Substitutions in a minibinder against an Arhodomonas Tat pathway signal sequence

The target is the Tat (twin-arginine translocation) pathway signal sequence from Arhodomonas: MPLDRRTFLKGAASGAVLFTVGGVPAWLTPREARAEGADLRTLTPAQARALAAYGEVLLPGADEAGLAHYLDAQLSVDPADSLLMIRYLDVPAPWDGFYTGVAHGLDALAQRRHDCPFAELSADAAHDLAGVIAGGEVAEWAGPPAGFAHFVLRADAVDLVYGRPEGFDALDVPYMAHIDPEAMA

The starting binder is: MTILEELAEKFEKILEENPDEDFLTILKRLFEVLKELKGKMTPEERDKAFDYFAYFVVKDIHRRRAEGQ

The two are predicted to dock like this:
């Protein structure tokens, strides 16, 4: 089966991943997996929502591109084959604790400062918290080191949205999303 | 040329001139350029500079994957 799909799509290996939808296997891009409501293997729905919302703050379009399903799928493959940024940063596998830890830290911080999950924050509040996390010195941050988490999640989002060969040719760097610098000062 | 264009040009040069260097060394080289130029940037430019940094890091990883990494 994988060979047929790989042969069919020139870009299949760059975009399509094995998911299940209602228990039925399907080769889907992360965008399609999100749209179809594919099953998550490692992330809970709440964790997926937190990471997707955070990724969207860091890079507009990351949520619709299927960031949460992308991360979940990449946590399920052999670490030697993982596309996750953290693989390249000398962090020993497994990495599910890092991503679930970031999701926990996001929701705990959002809960403490705004009495809601991170995914339910207003755009302004989400940008504010993302900026505080990027600064790296967040006293009540309960996740992995905040500045590292910020870099890894931003890089994973960039990889998902712009990481295909044709995407790099089309990328206009001035249109990439930003964290509000005031939140970091 | 803008400071962000200068940053991007320096990043691109690092990747072009050092195709055989390991990833963590490349990452360090890119970061040192970012540190050098951030003192000349407005807060808005610094935020965009992080986006450029992430973009060039991911671009280099994709090159390495295409070469069998």
């Amino acid at each position: 089966m994988p060979l047929d799909r790989r042969t069919f799509l020139k870009g299949a290996a760059s975009g399509a991943v094995l998911f299940t939808v209602g228990g039925v296997p399907a080769w889907l891009t992360p965008r399609e997996a999100r749209a179809e409501g594919a099953d998550l293997r490692t992330l809970t729905p709440a964790q997926a929502r937190a990471l997707a919302a955070y990724g969207e703050v860091l890079l507009p379009g990351a949520d619709e591109a299927g960031l949460a399903h992308y991360l979940d799928a990449q946590l399920s493959v052999d670490p030697a084959d993982s596309l996750l940024m953290i693989r390249y940063l000398d962090v020993p596998a497994p990495w599910d604790g890092f991503y679930t830890g970031v999701a926990h830290g996001l929701d705990a911080l959002a809960q403490r400062r705004h009495d809601c999950p991170f995914a339910e924050l207003s755009a302004d509040a989400a940008h504010d918290l993302a900026g505080v996390i990027a600064g790296g010195e967040v006293a009540e941050w309960a996740g992995p080191p905040a500045g590292f988490a910020h870099f890894v999640l931003r890089a994973d989002a960039v990889d998902l949205v712009y990481g295909r060969p044709e995407g790099f040719d089309a990328l206009d760097v001035p249109y990439m999303a930003h964290i509000d610098p005031e939140a970091m000062a | 040329m803008t400071i962000l264009e200068e940053l991007a040009e320096k990043f691109e040069k690092i990747l072009e001139e050092n195709p055989d260097e390991d990833f963590l060394t490349i990452l360090k080289r890119l970061f040192e350029v970012l540190k050098e130029l951030k003192g000349k940037m407005t807060p808005e430019e610094r935020d965009k500079a992080f986006d450029y940094f992430a973009y060039f890091v991911v671009k280099d990883i994709h090159r390495r994957r295409a070469e069998g990494q």

All structures and binding effects here are computed estimates that only experiments could confirm.

Problem. The starting binder is the first reference. Its Asp51 forms a salt bridge with target Arg154. Does changing aspartate 51 to isoleucine lower predicted affinity?

Solution. No, predicted affinity rises greatly, and this design becomes the reference. The binder shifts, Ile51 rests against target Leu59 and Arg154, and binder Asp47 and Ala54 gain contacts. Hydrophobic packing is probably worth more here than the charge pair.

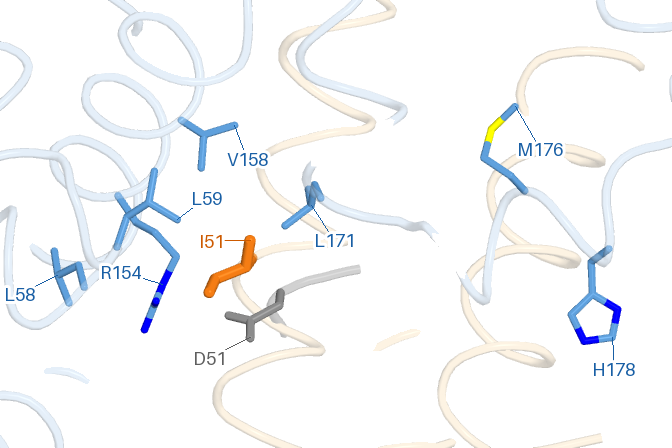
Aspartate 51 to isoleucine, with the old side chain gray, the new one orange, and target residues including Leu59 and Arg154 blue. Throughout, dashed lines are the polar contacts of just the one model drawn; the description keeps to bonds found in a majority of the models.

Problem. Binder Met1 has no stable contact, while Arg65 lies against target Tyr88 and hydrogen-bonds to it, near the target's like-charged Arg87. After changing methionine 1 to histidine and arginine 65 to asparagine, how does predicted binding compare with the reference?

Solution. It is predicted to be far worse. His1 stays free, Asn65 only grazes target Tyr88, and the shifted binder trades several contacts. Asparagine may be too short, though neither substitution is tested alone.

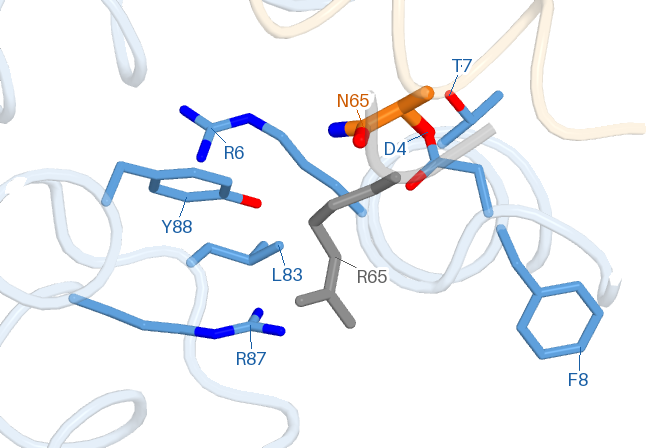
Arginine 65 to asparagine, near target Arg87 and Tyr88.

Problem. Binder Leu24 touches target Leu89, Phe56 has no steady partner, and Ile61 meets target Met85 and Tyr88. Is predicted binding better or worse after changing leucine 24 to arginine, phenylalanine 56 to asparagine and isoleucine 61 to glutamate?

Solution. Much worse, and no reliable complex is predicted. Placing charges against hydrophobic partners is a plausible cause.

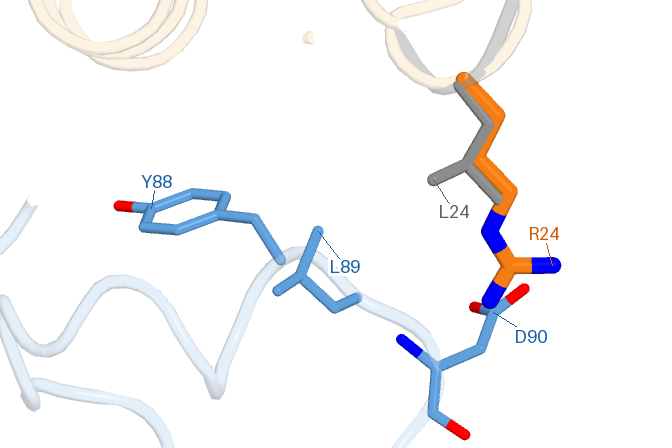
Leucine 24 to arginine, overlaid on the reference pose beside target Leu89.

Problem. Binder Phe23 contacts target Tyr88, and Val58 sits against target Ala155, Val158 and Asp159. Does changing phenylalanine 23 to leucine and valine 58 to isoleucine reduce predicted affinity?

Solution. Yes, it falls sharply, and the modelled placement is uncertain. Either the lost ring or crowding at position 58 could be responsible.

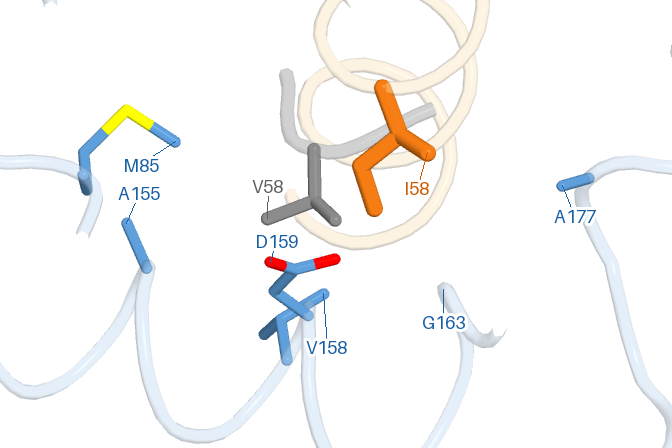
Valine 58 to isoleucine, near target Ala155, Val158 and Asp159.

Problem. Binder Glu9 makes no lasting contact, and Asp47 hydrogen-bonds to target His127. How does the design compare after changing glutamate 9 to aspartate and aspartate 47 to alanine?

Solution. Predicted binding is far weaker, with no dependable pose. The lost hydrogen bond may matter, as may aspartate's poorer fit to a helix.

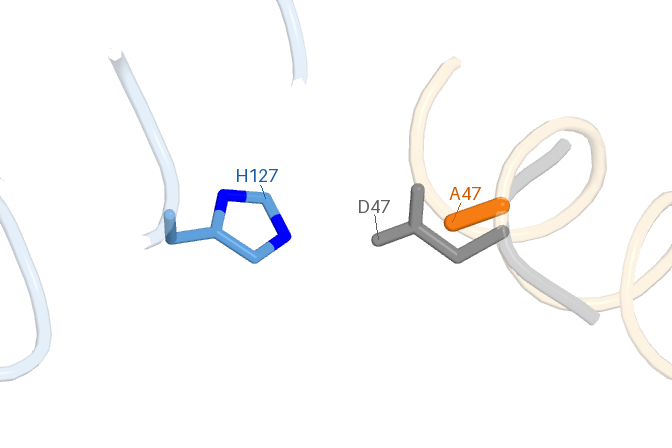
Aspartate 47 to alanine, overlaid on the reference pose beside target His127.

Problem. Binder Phe56 lacks a steady partner, Val57 touches target Met85 and Phe151, and Arg65 engages target Tyr88. Does changing phenylalanine 56 to tyrosine, valine 57 to methionine and arginine 65 to asparagine help or hurt?

Solution. It hurts predicted binding badly, and the binder cannot be placed confidently. Asn65 recurs in a poor design, but the longer Met57 might also fit awkwardly.

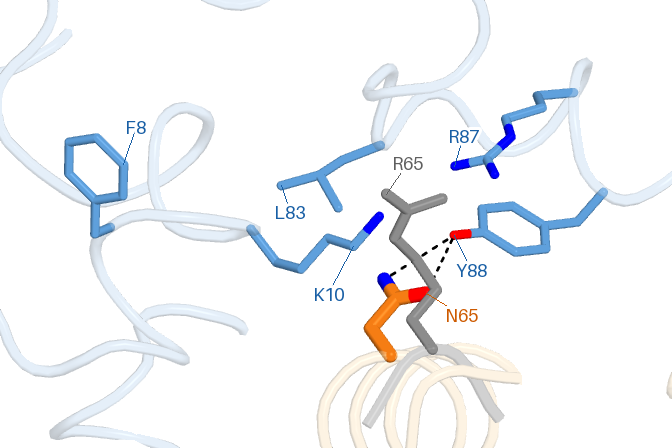
Arginine 65 to asparagine, near target Leu83, Arg87 and Tyr88.

Problem. Binder Glu9 is unengaged, and Arg65 bonds to target Tyr88 near the target's positive Arg87. Does changing glutamate 9 to alanine and arginine 65 to glutamate cost predicted affinity?

Solution. Yes, a great deal. The binder is modelled in a different pose, where Glu65 pairs with target Arg154. The reversed charge may draw it away from the earlier arrangement.

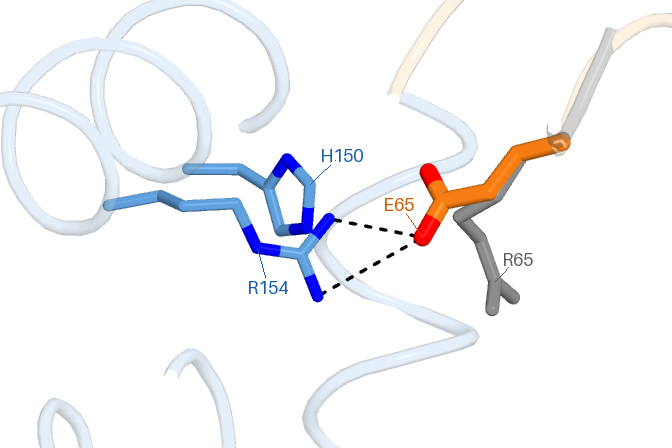
Arginine 65 to glutamate near target His150 and Arg154, with the old binder overlaid on the new pose.

Problem. Binder Lys48 has no stable contact, while Phe50 lies on target His150 and Arg154. After changing lysine 48 to isoleucine and phenylalanine 50 to aspartate, how does the design compare?

Solution. It is predicted to bind better and becomes the reference. In a shifted pose, Ile48 meets target Ile179, and Asp50 lies against target Arg154. Both the added hydrophobic contact and the complementary charge could contribute.

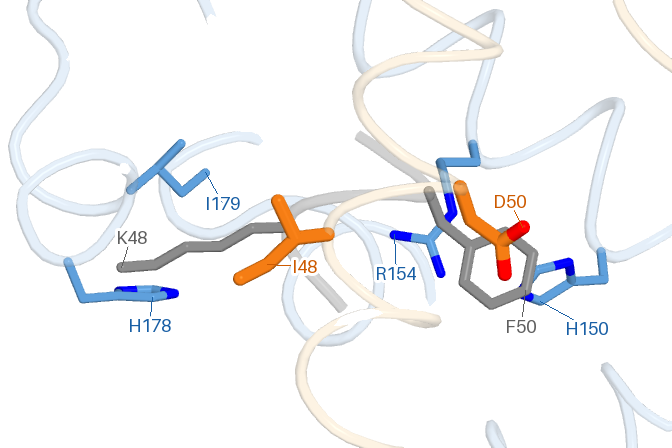
Lysine 48 to isoleucine and phenylalanine 50 to aspartate, near target Arg154 and Ile179.

Problem. Binder Ile51 touches target Leu59, Arg154 and Tyr175, and Tyr52 grazes target Ile179. Binder His62 hydrogen-bonds to target Asp159 and contacts target Gly163 and Phe168. Is predicted binding better or worse after changing isoleucine 51 to aspartate, tyrosine 52 to isoleucine and histidine 62 to alanine?

Solution. It is predicted to be far worse. Asp51 regains its salt bridge but loses the packing, Ile52 has no steady partner, and Ala62 only brushes target Phe168. Undoing the helpful isoleucine and removing histidine's bond probably both count.

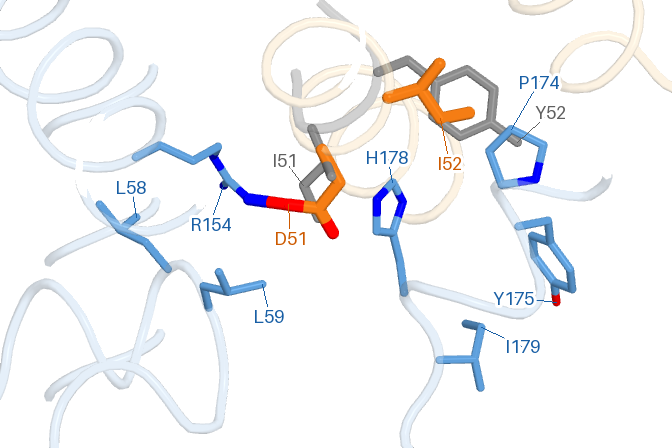
Isoleucine 51 to aspartate and tyrosine 52 to isoleucine, near target Leu59, Arg154 and Ile179.

Problem. Binder Glu5 and Glu44 lack stable contacts, and Phe23 rests on target Tyr88. Does changing glutamate 5 to tryptophan, phenylalanine 23 to leucine and glutamate 44 to serine lower predicted affinity?

Solution. Yes, the predicted drop is large. None of the new residues holds a contact, and binder Leu24, Ile51 and Val57 lose packing as the pose shifts. The Phe23 ring may help seat the binder.

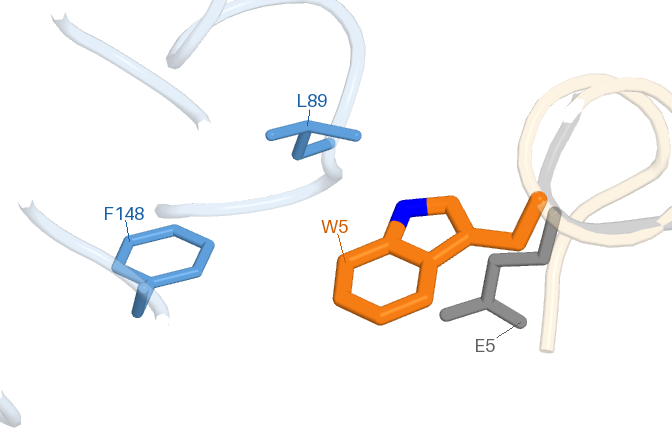
Glutamate 5 to tryptophan near target Leu89 and Phe148, with the old binder overlaid on the new pose.

Problem. Binder Phe53 touches target Phe151, Tyr55 touches target Tyr162 and Phe168, and His62 bonds to target Asp159. After changing phenylalanine 53 to tryptophan, tyrosine 55 to methionine and histidine 62 to leucine, how does the design compare?

Solution. Predicted binding is far worse, with no trustworthy pose. Leucine cannot supply histidine's hydrogen bond, and reshaping the aromatic contacts may add to the loss.

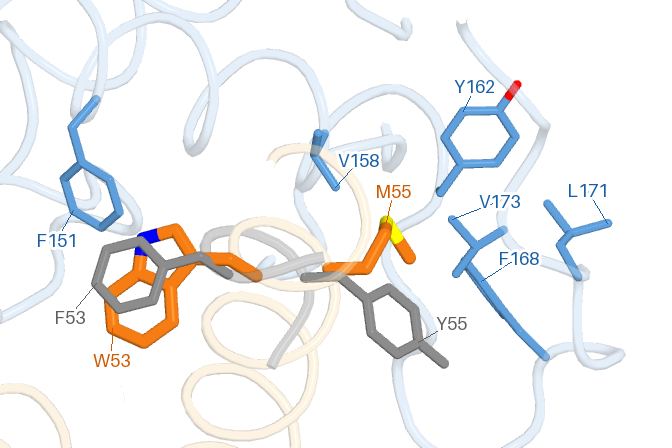
Phenylalanine 53 to tryptophan and tyrosine 55 to methionine, near target Phe151, Tyr162 and Phe168.

Problem. Binder Ile3 makes no lasting contact with the target. Is predicted binding better or worse after changing isoleucine 3 to leucine?

Solution. Neither; it is predicted to be about the same, so the reference stays. Leu3 is equally unengaged, which likely explains why this conservative substitution matters little.

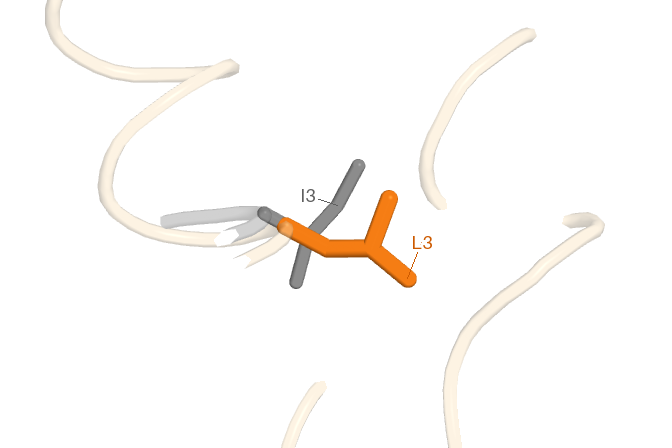
Isoleucine 3 to leucine, with no target residue near enough to draw.

Problem. Binder Phe23 lies on target Tyr88, and Tyr52 grazes target Ile179. Does changing phenylalanine 23 to methionine and tyrosine 52 to phenylalanine reduce predicted affinity?

Solution. Yes, predicted affinity is lower. Met23 still reaches target Tyr88, but Phe52 is unengaged, and binder His62 slips off target Gly163. Flexible methionine may replace the ring imperfectly, although the two effects cannot be separated.

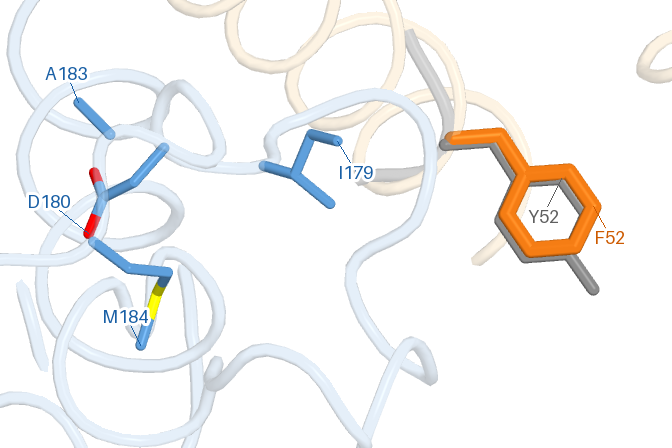
Tyrosine 52 to phenylalanine, near target Ile179 and Met184.

Problem. Binder Glu44 is unengaged, while Asp47 and Tyr52 only brush target Arg154 and Ile179, respectively. How does the design compare after changing glutamate 44 to asparagine, aspartate 47 to tyrosine and tyrosine 52 to leucine?

Solution. Predicted binding improves, making this the reference. Asn44 meets target Pro181, and Tyr47 lies on target His127 and hydrogen-bonds to the backbone of target Val57. Leu52 grazes target Val173 and Met176, and binder Leu4 reaches target Ala177. The gain plausibly comes from this wider footprint.

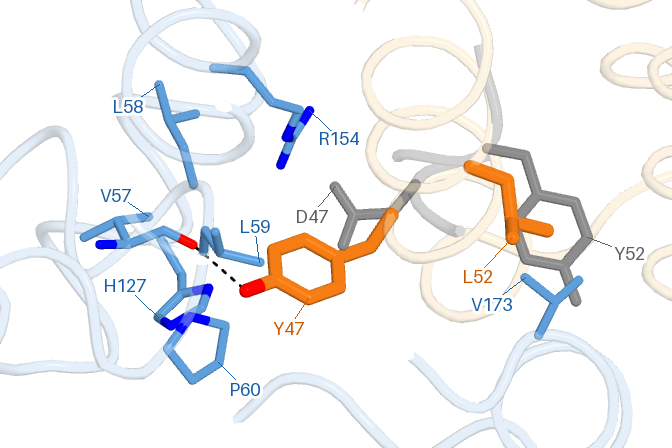
Aspartate 47 to tyrosine and tyrosine 52 to leucine, near target Val57, His127 and Val173.

Problem. Binder Glu5 now hydrogen-bonds to target His178. Does changing glutamate 5 to phenylalanine help or hurt?

Solution. Predicted binding drops. Phe5 finds no stable partner, and binder Leu4 leaves target Ala177, suggesting that the hydrogen bond holds this end of the first helix in place.

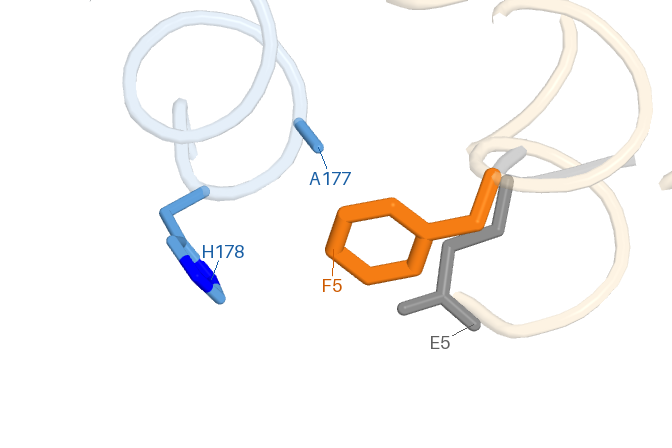
Glutamate 5 to phenylalanine, near target Ala177 and His178.

Problem. Binder Leu4 touches target Ala177, and Glu45 is unengaged. Binder Arg65 now hydrogen-bonds to the target's Tyr88 and Leu83 backbone and pairs with its Asp159. Does changing leucine 4 to phenylalanine, glutamate 45 to glutamine and arginine 65 to histidine lower predicted affinity?

Solution. Yes, predicted affinity falls sharply. Phe4 merely skims target Val173, and Gln45 stays free. His65 hydrogen-bonds to target Arg87 and Tyr88 but lacks the salt bridge, probably part of the loss.

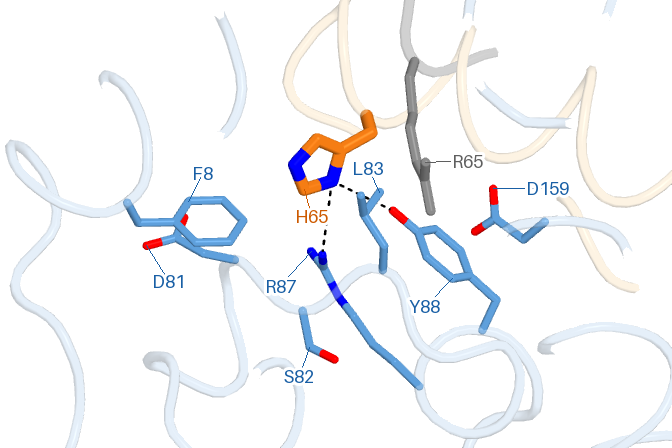
Arginine 65 to histidine, near target Arg87, Tyr88 and Asp159.

Problem. Binder Glu5 bonds to target His178, and Val58 sits among target Ala155, Val158, Asp159 and Phe168. Is predicted binding better or worse after changing glutamate 5 to tryptophan and valine 58 to tyrosine?

Solution. Far worse, with no reliable complex predicted. Tyrosine probably overfills valine's site, compounding the loss of glutamate's bond.

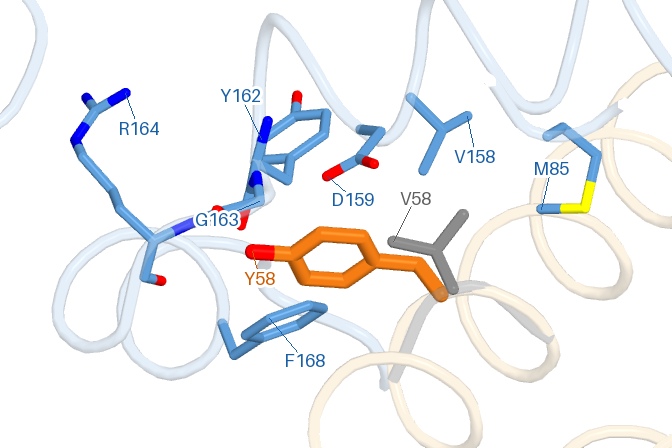
Valine 58 to tyrosine, overlaid on the reference pose near target Val158, Asp159 and Phe168.

The best design carries Asn44, Tyr47, Ile48, Asp50, Ile51 and Leu52, and is predicted to bind far better than the start: MTILEELAEKFEKILEENPDEDFLTILKRLFEVLKELKGKMTPNERYIADILFAYFVVKDIHRRRAEGQ

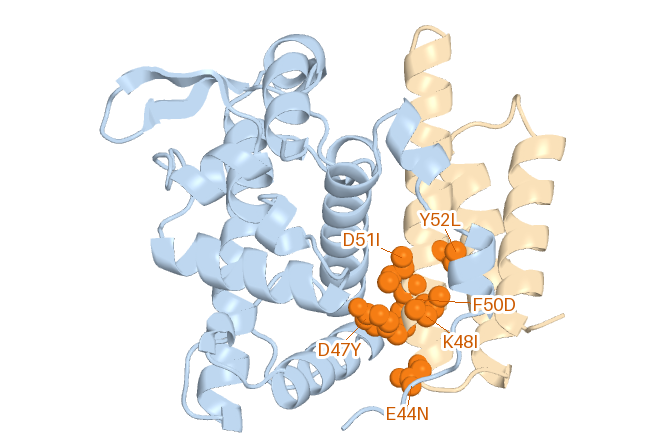
The final complex, with the target pale blue, the binder pale orange and substituted side chains as orange spheres.

The predictions favor a hydrophobic face built mainly on the binder's third helix. Binder Ile51, against target Leu59 and Arg154, is the only gain traced to a single substitution. Compact binder Ala54 and Val58 fit against target Ala155 and Val158, while binder Val57 and Ile61 cover target Met85. The binder's aromatic Phe23, Phe53 and Tyr55 meet target Tyr88, Phe151 and Phe168, respectively.

Around that face, the predictions favor matched polar groups: binder His62 and Arg65 for target Asp159, Asp50 for target Arg154, Tyr47 for the target Val57 backbone, and Glu5 for target His178. They argue against enlarging binder position 58, replacing Phe23, His62 or Arg65, and putting charge at positions 24, 51 or 61, though most of these cautions rest on combined substitutions.